# Nanobody variants against a Nocardioides DUF5994 family protein

The nanobody covers a patch of strands and neighbouring loops on a DUF5994 family protein from Nocardioides. The strands present valine and leucine side chains among basic and polar ones, while the loops add a phenylalanine, arginines and aspartates.

Target sequence: MVTSIGPTPTTPRVALRLRMLDDAGGDRGPHGYWWPQSRDLPLELADLVDGMPPAWGNVLRAVYSPPDWDQRVRRVPVARGTIKTGCFPDDDTQRMQLLMWDHRLLSIVVIPAGSDADEAALTLSRGSGHDEARGGA

Starting nanobody: EVQLVESGGGLVQPGRSLTLSCAASGFTVSDYDMGWYRQAPGKQRELVAAILDGIKRYVDSVKGRFTISRDNAKNSIYLQMNSLRPEDTALYYCARLSDDPDQEPDVWGQGTQVTVSS

Modelled complex:
Amino acid sequence: MVTSIGPTPTTPRVALRLRMLDDAGGDRGPHGYWWPQSRDLPLELADLVDGMPPAWGNVLRAVYSPPDWDQRVRRVPVARGTIKTGCFPDDDTQRMQLLMWDHRLLSIVVIPAGSDADEAALTLSRGSGHDEARGGA
Amino acid sequence: EVQLVESGGGLVQPGRSLTLSCAASGFTVSDYDMGWYRQAPGKQRELVAAILDGIKRYVDSVKGRFTISRDNAKNSIYLQMNSLRPEDTALYYCARLSDDPDQEPDVWGQGTQVTVSS
């Protein structure tokens, strides 16, 4: 069986576009910046969860803002099983909160998939954790 | 039998505080997402607060004033309501949330009345 049978989409997927902030020492974050490739929540959240750097550990649950995504779902299949989600209409847009295996709560800035590529890349590379960047790890 | 029983409602003056309690029986609260809803006269029932494992959420009108919490040893959830306003007057319900985001809560309490008036 050929393991390299390519998909046929007109826009191939790229590597996960995520930057985690090593020195975001507070509970409030932001703890990372993420630029998903579409508004397809199951697809993109699985990419995020499966691509989380190992040092950060496993994601148990994600809370998303409904205007950011084309679907509302309660569970998302991921490589190691299924994660639970939640959503609230009054949550700030362009934010996702992750509950981690050690019960730490991470706040992730969600850069809209349709953002201008140069601006999105800049935000991803230079976004600040300044509200939570007091004191080192 | 699966039950939710609210208590702690009452008549209070604006600016005061109340704590609502919800005791669950027939299931373990920590196994489920739980919420508080309220229904003001002439209005539809609306979500006020929810607790999803370690994640807490609030409708904008109560952020900073209300706090949801859970005590697993007492199999209960609570709603601490500070800086109460007349607009908070409502029948408050404890609810067990469904696993399906398109479904209503699957267990409701009978409700406890909160009235905020001079």

Structures and binding changes alike come from a structure prediction model's view of each interface, not from measurement. Numbering runs sequentially along each chain, without an antibody scheme.

In the starting design, CDR2 lies across target R61, V63, L99 and L105 and reaches F88, D91 and Q97. Binder D33 in CDR1 pairs with target R61 and R74, and CDR3 follows the target loop from R72 to R75. Each variant is compared with the reference, the best design so far.

## 1. R57A

R57A ranks lower than the starting design. In CDR2, binder R57 rests against target F88, forms a salt bridge with D91 and donates a hydrogen bond to Q97. Alanine can make neither polar interaction, which probably explains the drop, though the variant cannot be placed reliably.

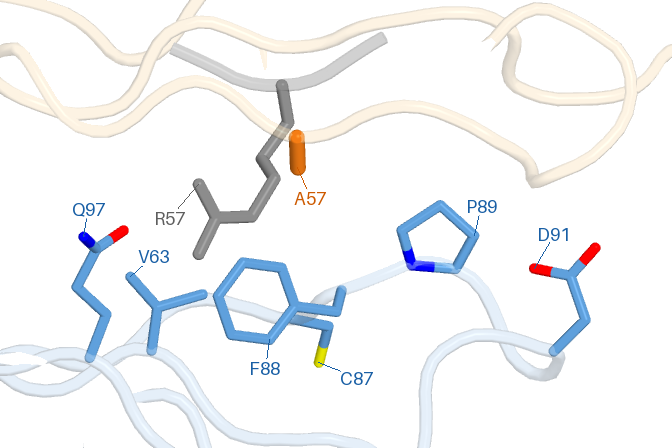
R57A is shown near target F88, D91 and Q97, with the old side chain gray, the new one orange and target residues blue. Only one of the repeated predictions is pictured each time, with dashes for its possible hydrogen bonds; only those that persist from model to model count as bonds in the text.

## 2. L52P

L52P comes out far behind in the prediction. Binder L52, also in CDR2, lies against target R61 and F88, and no dependable pose emerges with proline. Proline has less reach and restricts the backbone, so it may both remove packing and distort the loop.

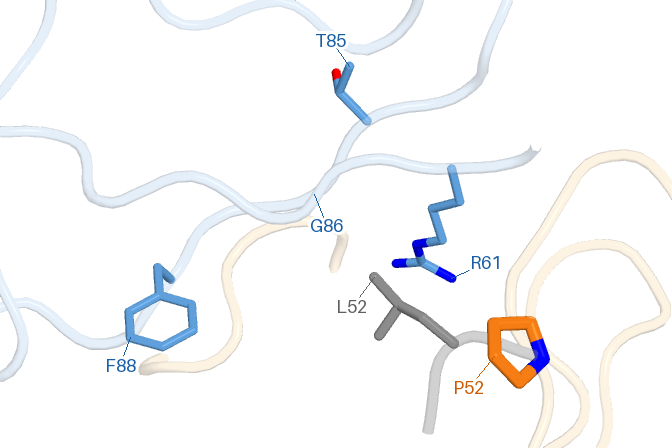
L52P is shown with target R61, T85, G86 and F88.

## 3. G54E/V59N

G54E/V59N scores above the starting design and becomes the reference. Binder G54 only grazes target L99 and L105, whereas E54 lies against L99 and hydrogen bonds to H103. Further along CDR2, V59 brushes target D90, and N59 holds no lasting contact. Giving position 54 a side chain with a polar tip is the likelier source of the gain, but this pair does not separate the substitutions.

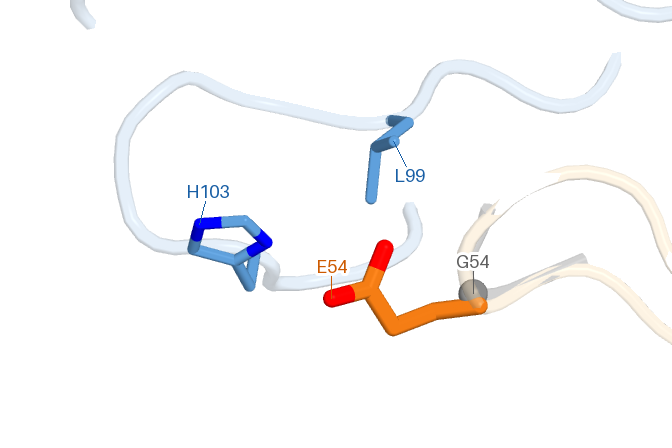
G54E is shown beside target L99 and H103.

## 4. L52V/I55V

L52V/I55V is predicted to bind much more weakly than the reference. Binder L52 covers target R61 and F88, and binder I55 covers target V63 and L105. Neither valine keeps a steady contact, and the nanobody adopts a different pose. Both residues remain hydrophobic, which suggests that length and shape matter too, although neither substitution can be blamed alone.

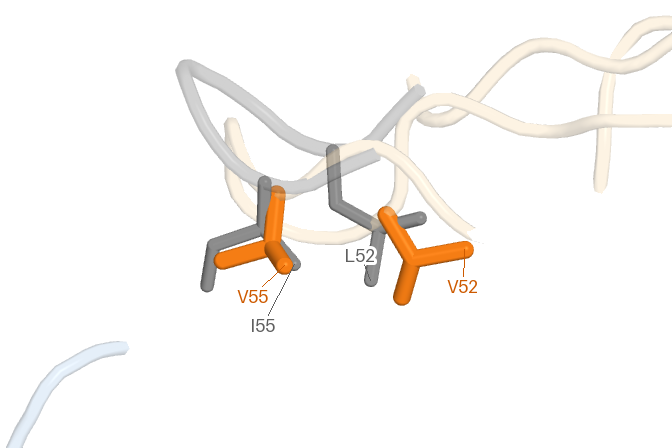
L52V and I55V are shown with the old binder laid onto the new pose.

## 5. R57A

On the reference carrying G54E/V59N, R57A ranks far lower. Binder A57 still touches target F88 but loses the links to D91 and Q97, and binder L47, A50 and L52 all come away from F88. Binder L52 gains target G86 and binder K63 pairs with target D92, while binder D60 approaches the like-charged target D91. The long basic side chain appears to hold its neighbours in place against this loop.

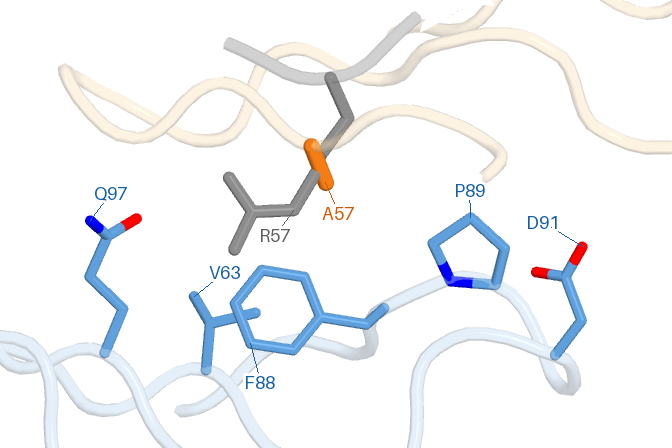
R57A is shown among target V63, F88, P89, D91 and Q97.

## 6. L52R

L52R is expected to hurt binding severely. The reference leucine sits against target R61 and F88, and the model finds no convincing placement with arginine. A longer, positive side chain would plausibly crowd this spot and repel target R61.

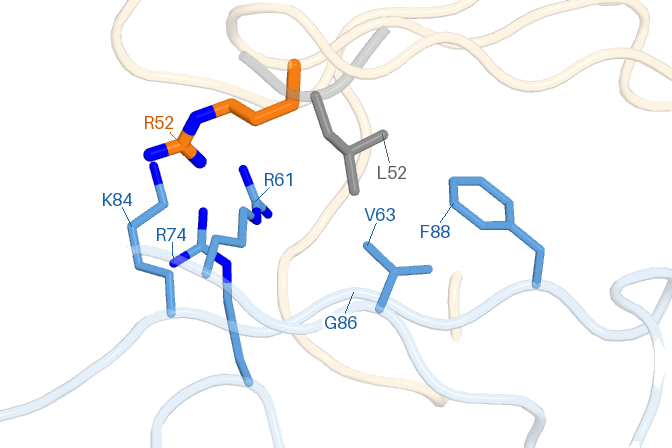
L52R is laid onto the earlier pose, near target R61, R74, K84 and F88.

## 7. R57K

R57K comes out ahead in the prediction and joins G54E/V59N in the reference. Lysine keeps arginine's contacts with target F88, D91 and Q97. Around it, binder L47 gains target P89, binder I55 gains target Q97, and binder L52 trades target F88 for G86. The slimmer cation may let CDR2 settle more closely while preserving the salt bridge.

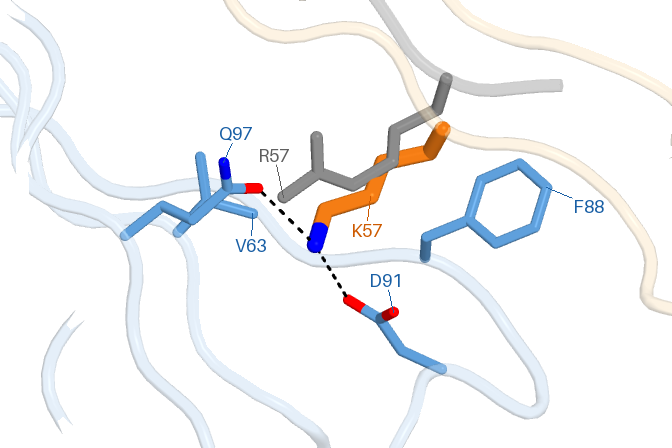
R57K is shown with target V63, F88, D91 and Q97.

## 8. L52D

L52D scores far below the new reference. Binder L52 now nestles against target R61, V63 and G86, while the aspartate variant has no trustworthy pose. An acid might seem a good partner for R61, but the site probably needs nonpolar bulk, and burying a carboxylate is costly.

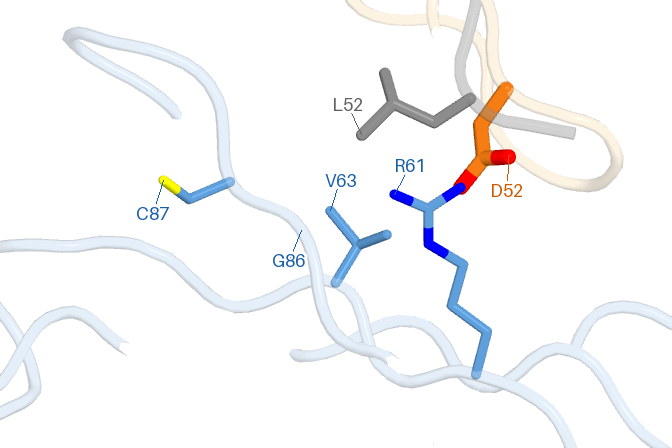
L52D is overlaid on the earlier pose, with target R61, V63, G86 and C87.

## 9. K57E

With K57E, predicted binding is much weaker. Binder K57 pairs with target D91 and also contacts F88 and Q97. Reversing its charge would set one acid against another, a likely cause, although the modelled complex is too uncertain to show it.

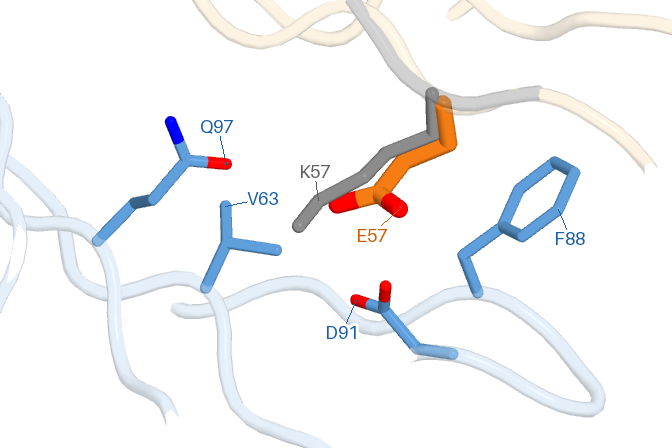
K57E is laid onto the earlier pose, near target F88, D91 and Q97.

## 10. L52E

L52E ranks far below the reference. Leucine's packing against target R61, V63 and G86 gives way to an unresolved pose. Glutamate's extra reach over aspartate brings no rescue, consistent with a site that prefers a fitted hydrophobic residue.

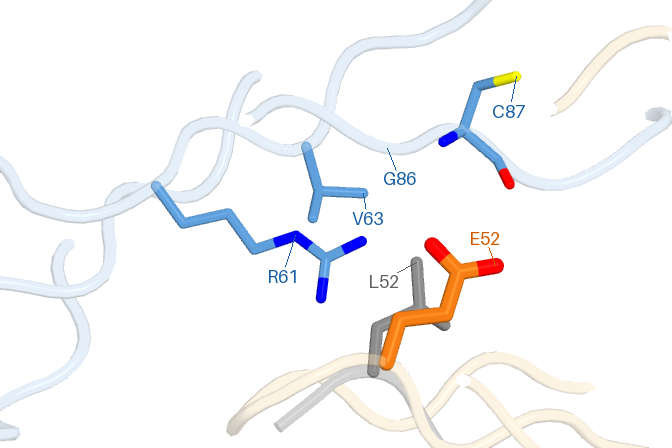
L52E is superposed on the earlier pose, beside target R61, V63 and G86.

## 11. D100W

D100W falls behind the reference in the prediction. Neither aspartate nor tryptophan at this CDR3 position engages the target consistently. Nearby, binder D99 gains a salt bridge to target R75, binder P101 meets target R74, and binder Q103 hydrogen bonds to the backbone of target C87. These added contacts do not explain the decline.

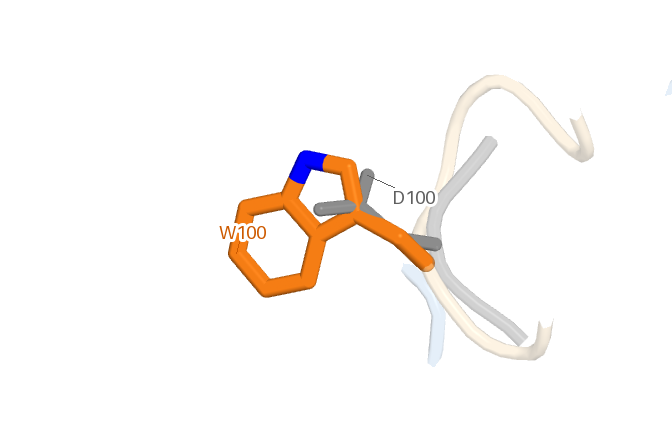
D100W is shown with no target residue close enough to draw.

## 12. N59V/D100W

N59V/D100W scores below the reference. Binder N59 skims target F88, while the restored valine has no stable partner. Binder W100 only brushes target R74, which binder Q103 now engages, and binder D99 pairs with target R75. Since D100W also ranks lower alone, the result says little about position 59.

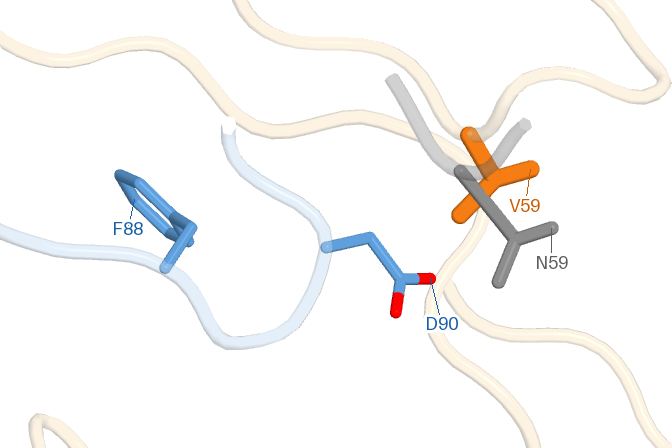
N59V is shown near target F88 and D90.

## 13. K57A/D100W

K57A/D100W is expected to hurt binding. Alanine keeps target F88 but gives up D91 and Q97, and tryptophan scarcely reaches target R74. Binder L47 and A50 leave target F88, binder L52 leaves target R61, and binder D60 nears the acidic target D91. New contacts from binder I55 to target F88 and binder D99 to target R75 apparently do not compensate. The pattern resembles R57A, though either substitution may contribute.

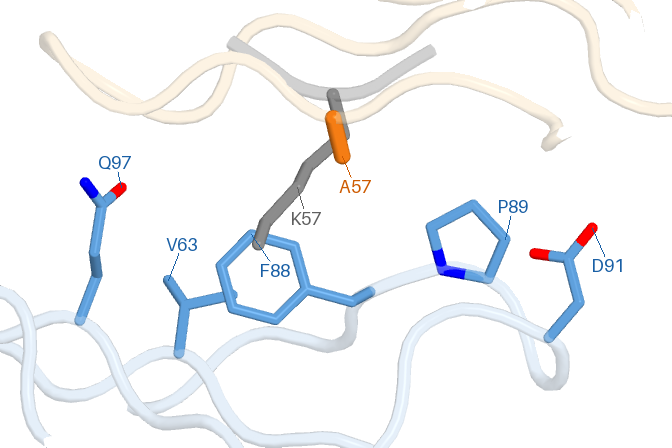
K57A is shown with target V63, F88, P89, D91 and Q97.

## 14. A50W/D53E

The prediction puts A50W/D53E far behind the reference. In CDR2, A50 touches target F88, and W50 spreads onto V63 and G86 as well. Binder E53 retains aspartate's salt bridge to target R61 and its contact with L99. Binder D31 gains a backbone hydrogen bond with target K84, but binder D33 loses target R61, and binder L52 loses target R61 and G86. Tryptophan may displace that leucine, although its effect is not isolated.

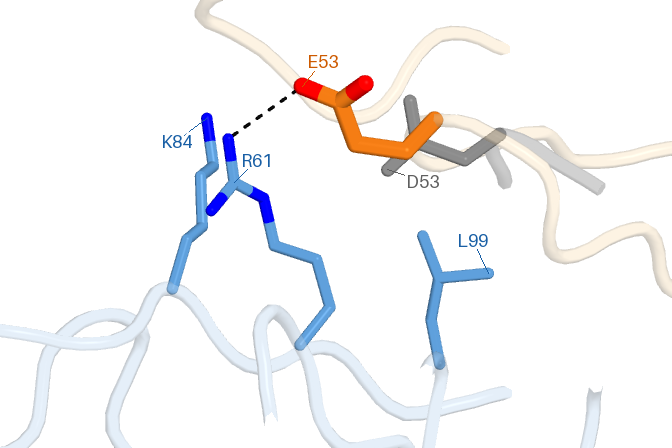
D53E is shown beside target R61, K84 and L99.

## 15. L52E/D99L

L52E/D99L is predicted to bind far more weakly. It removes both the leucine against target R61, V63 and G86 and the CDR3 acid that pairs with target R74, leaving no reliable pose. L52E alone already causes a large drop, so the effect of D99L remains unknown.

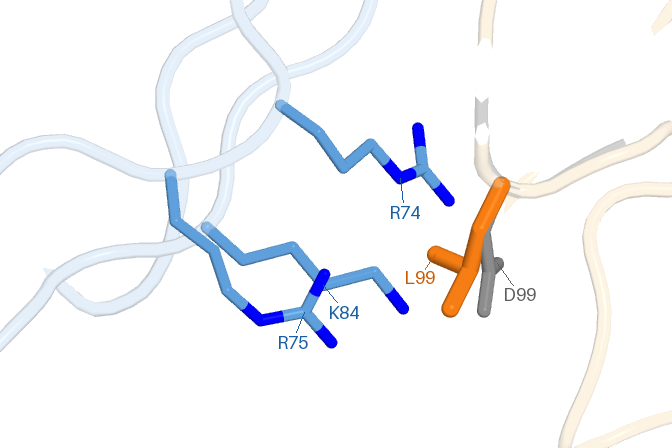
D99L is laid onto the earlier pose, near target R74, R75 and K84.

## The best design and what the target favors

The top-ranked design carries G54E/R57K/V59N. It ranks far above the start, and its predicted interface is moderately confident.

Final nanobody: EVQLVESGGGLVQPGRSLTLSCAASGFTVSDYDMGWYRQAPGKQRELVAAILDEIKKYNDSVKGRFTISRDNAKNSIYLQMNSLRPEDTALYYCARLSDDPDQEPDVWGQGTQVTVSS

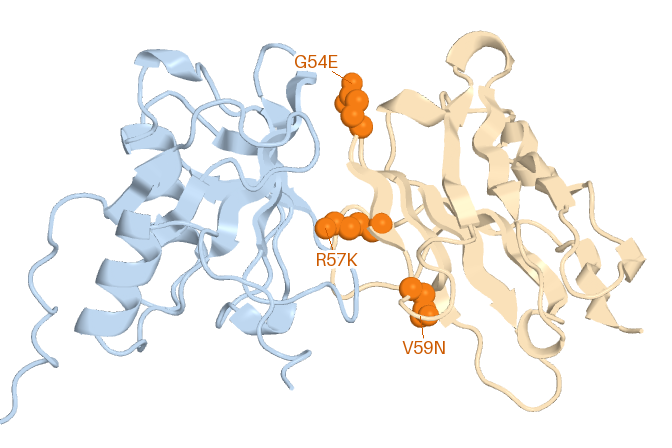
The final complex shows the target in pale blue, the binder in pale orange, and the side chains changed by G54E/R57K/V59N as orange spheres.

The predictions favor an interface carried by CDR2. Binder position 52 is best as leucine, fitted against target R61, V63 and G86. Position 57 needs a long positive side chain reaching target F88, D91 and Q97, with lysine ahead of arginine. Glutamate at 54, beside target L99 and H103, is favored in combination with binder N59.

Modelled contacts also support keeping binder L47, A50 and I55 against the target's hydrophobic residues, and the binder acids D33, D53 and D99 facing target R61 or R74, although no variant tests these singly.

The predictions argue against proline or a charge at binder position 52, alanine or glutamate at 57, and tryptophan at 100. They also disfavor shortening 52 and 55 together, or enlarging 50 and 53 together as in A50W/D53E.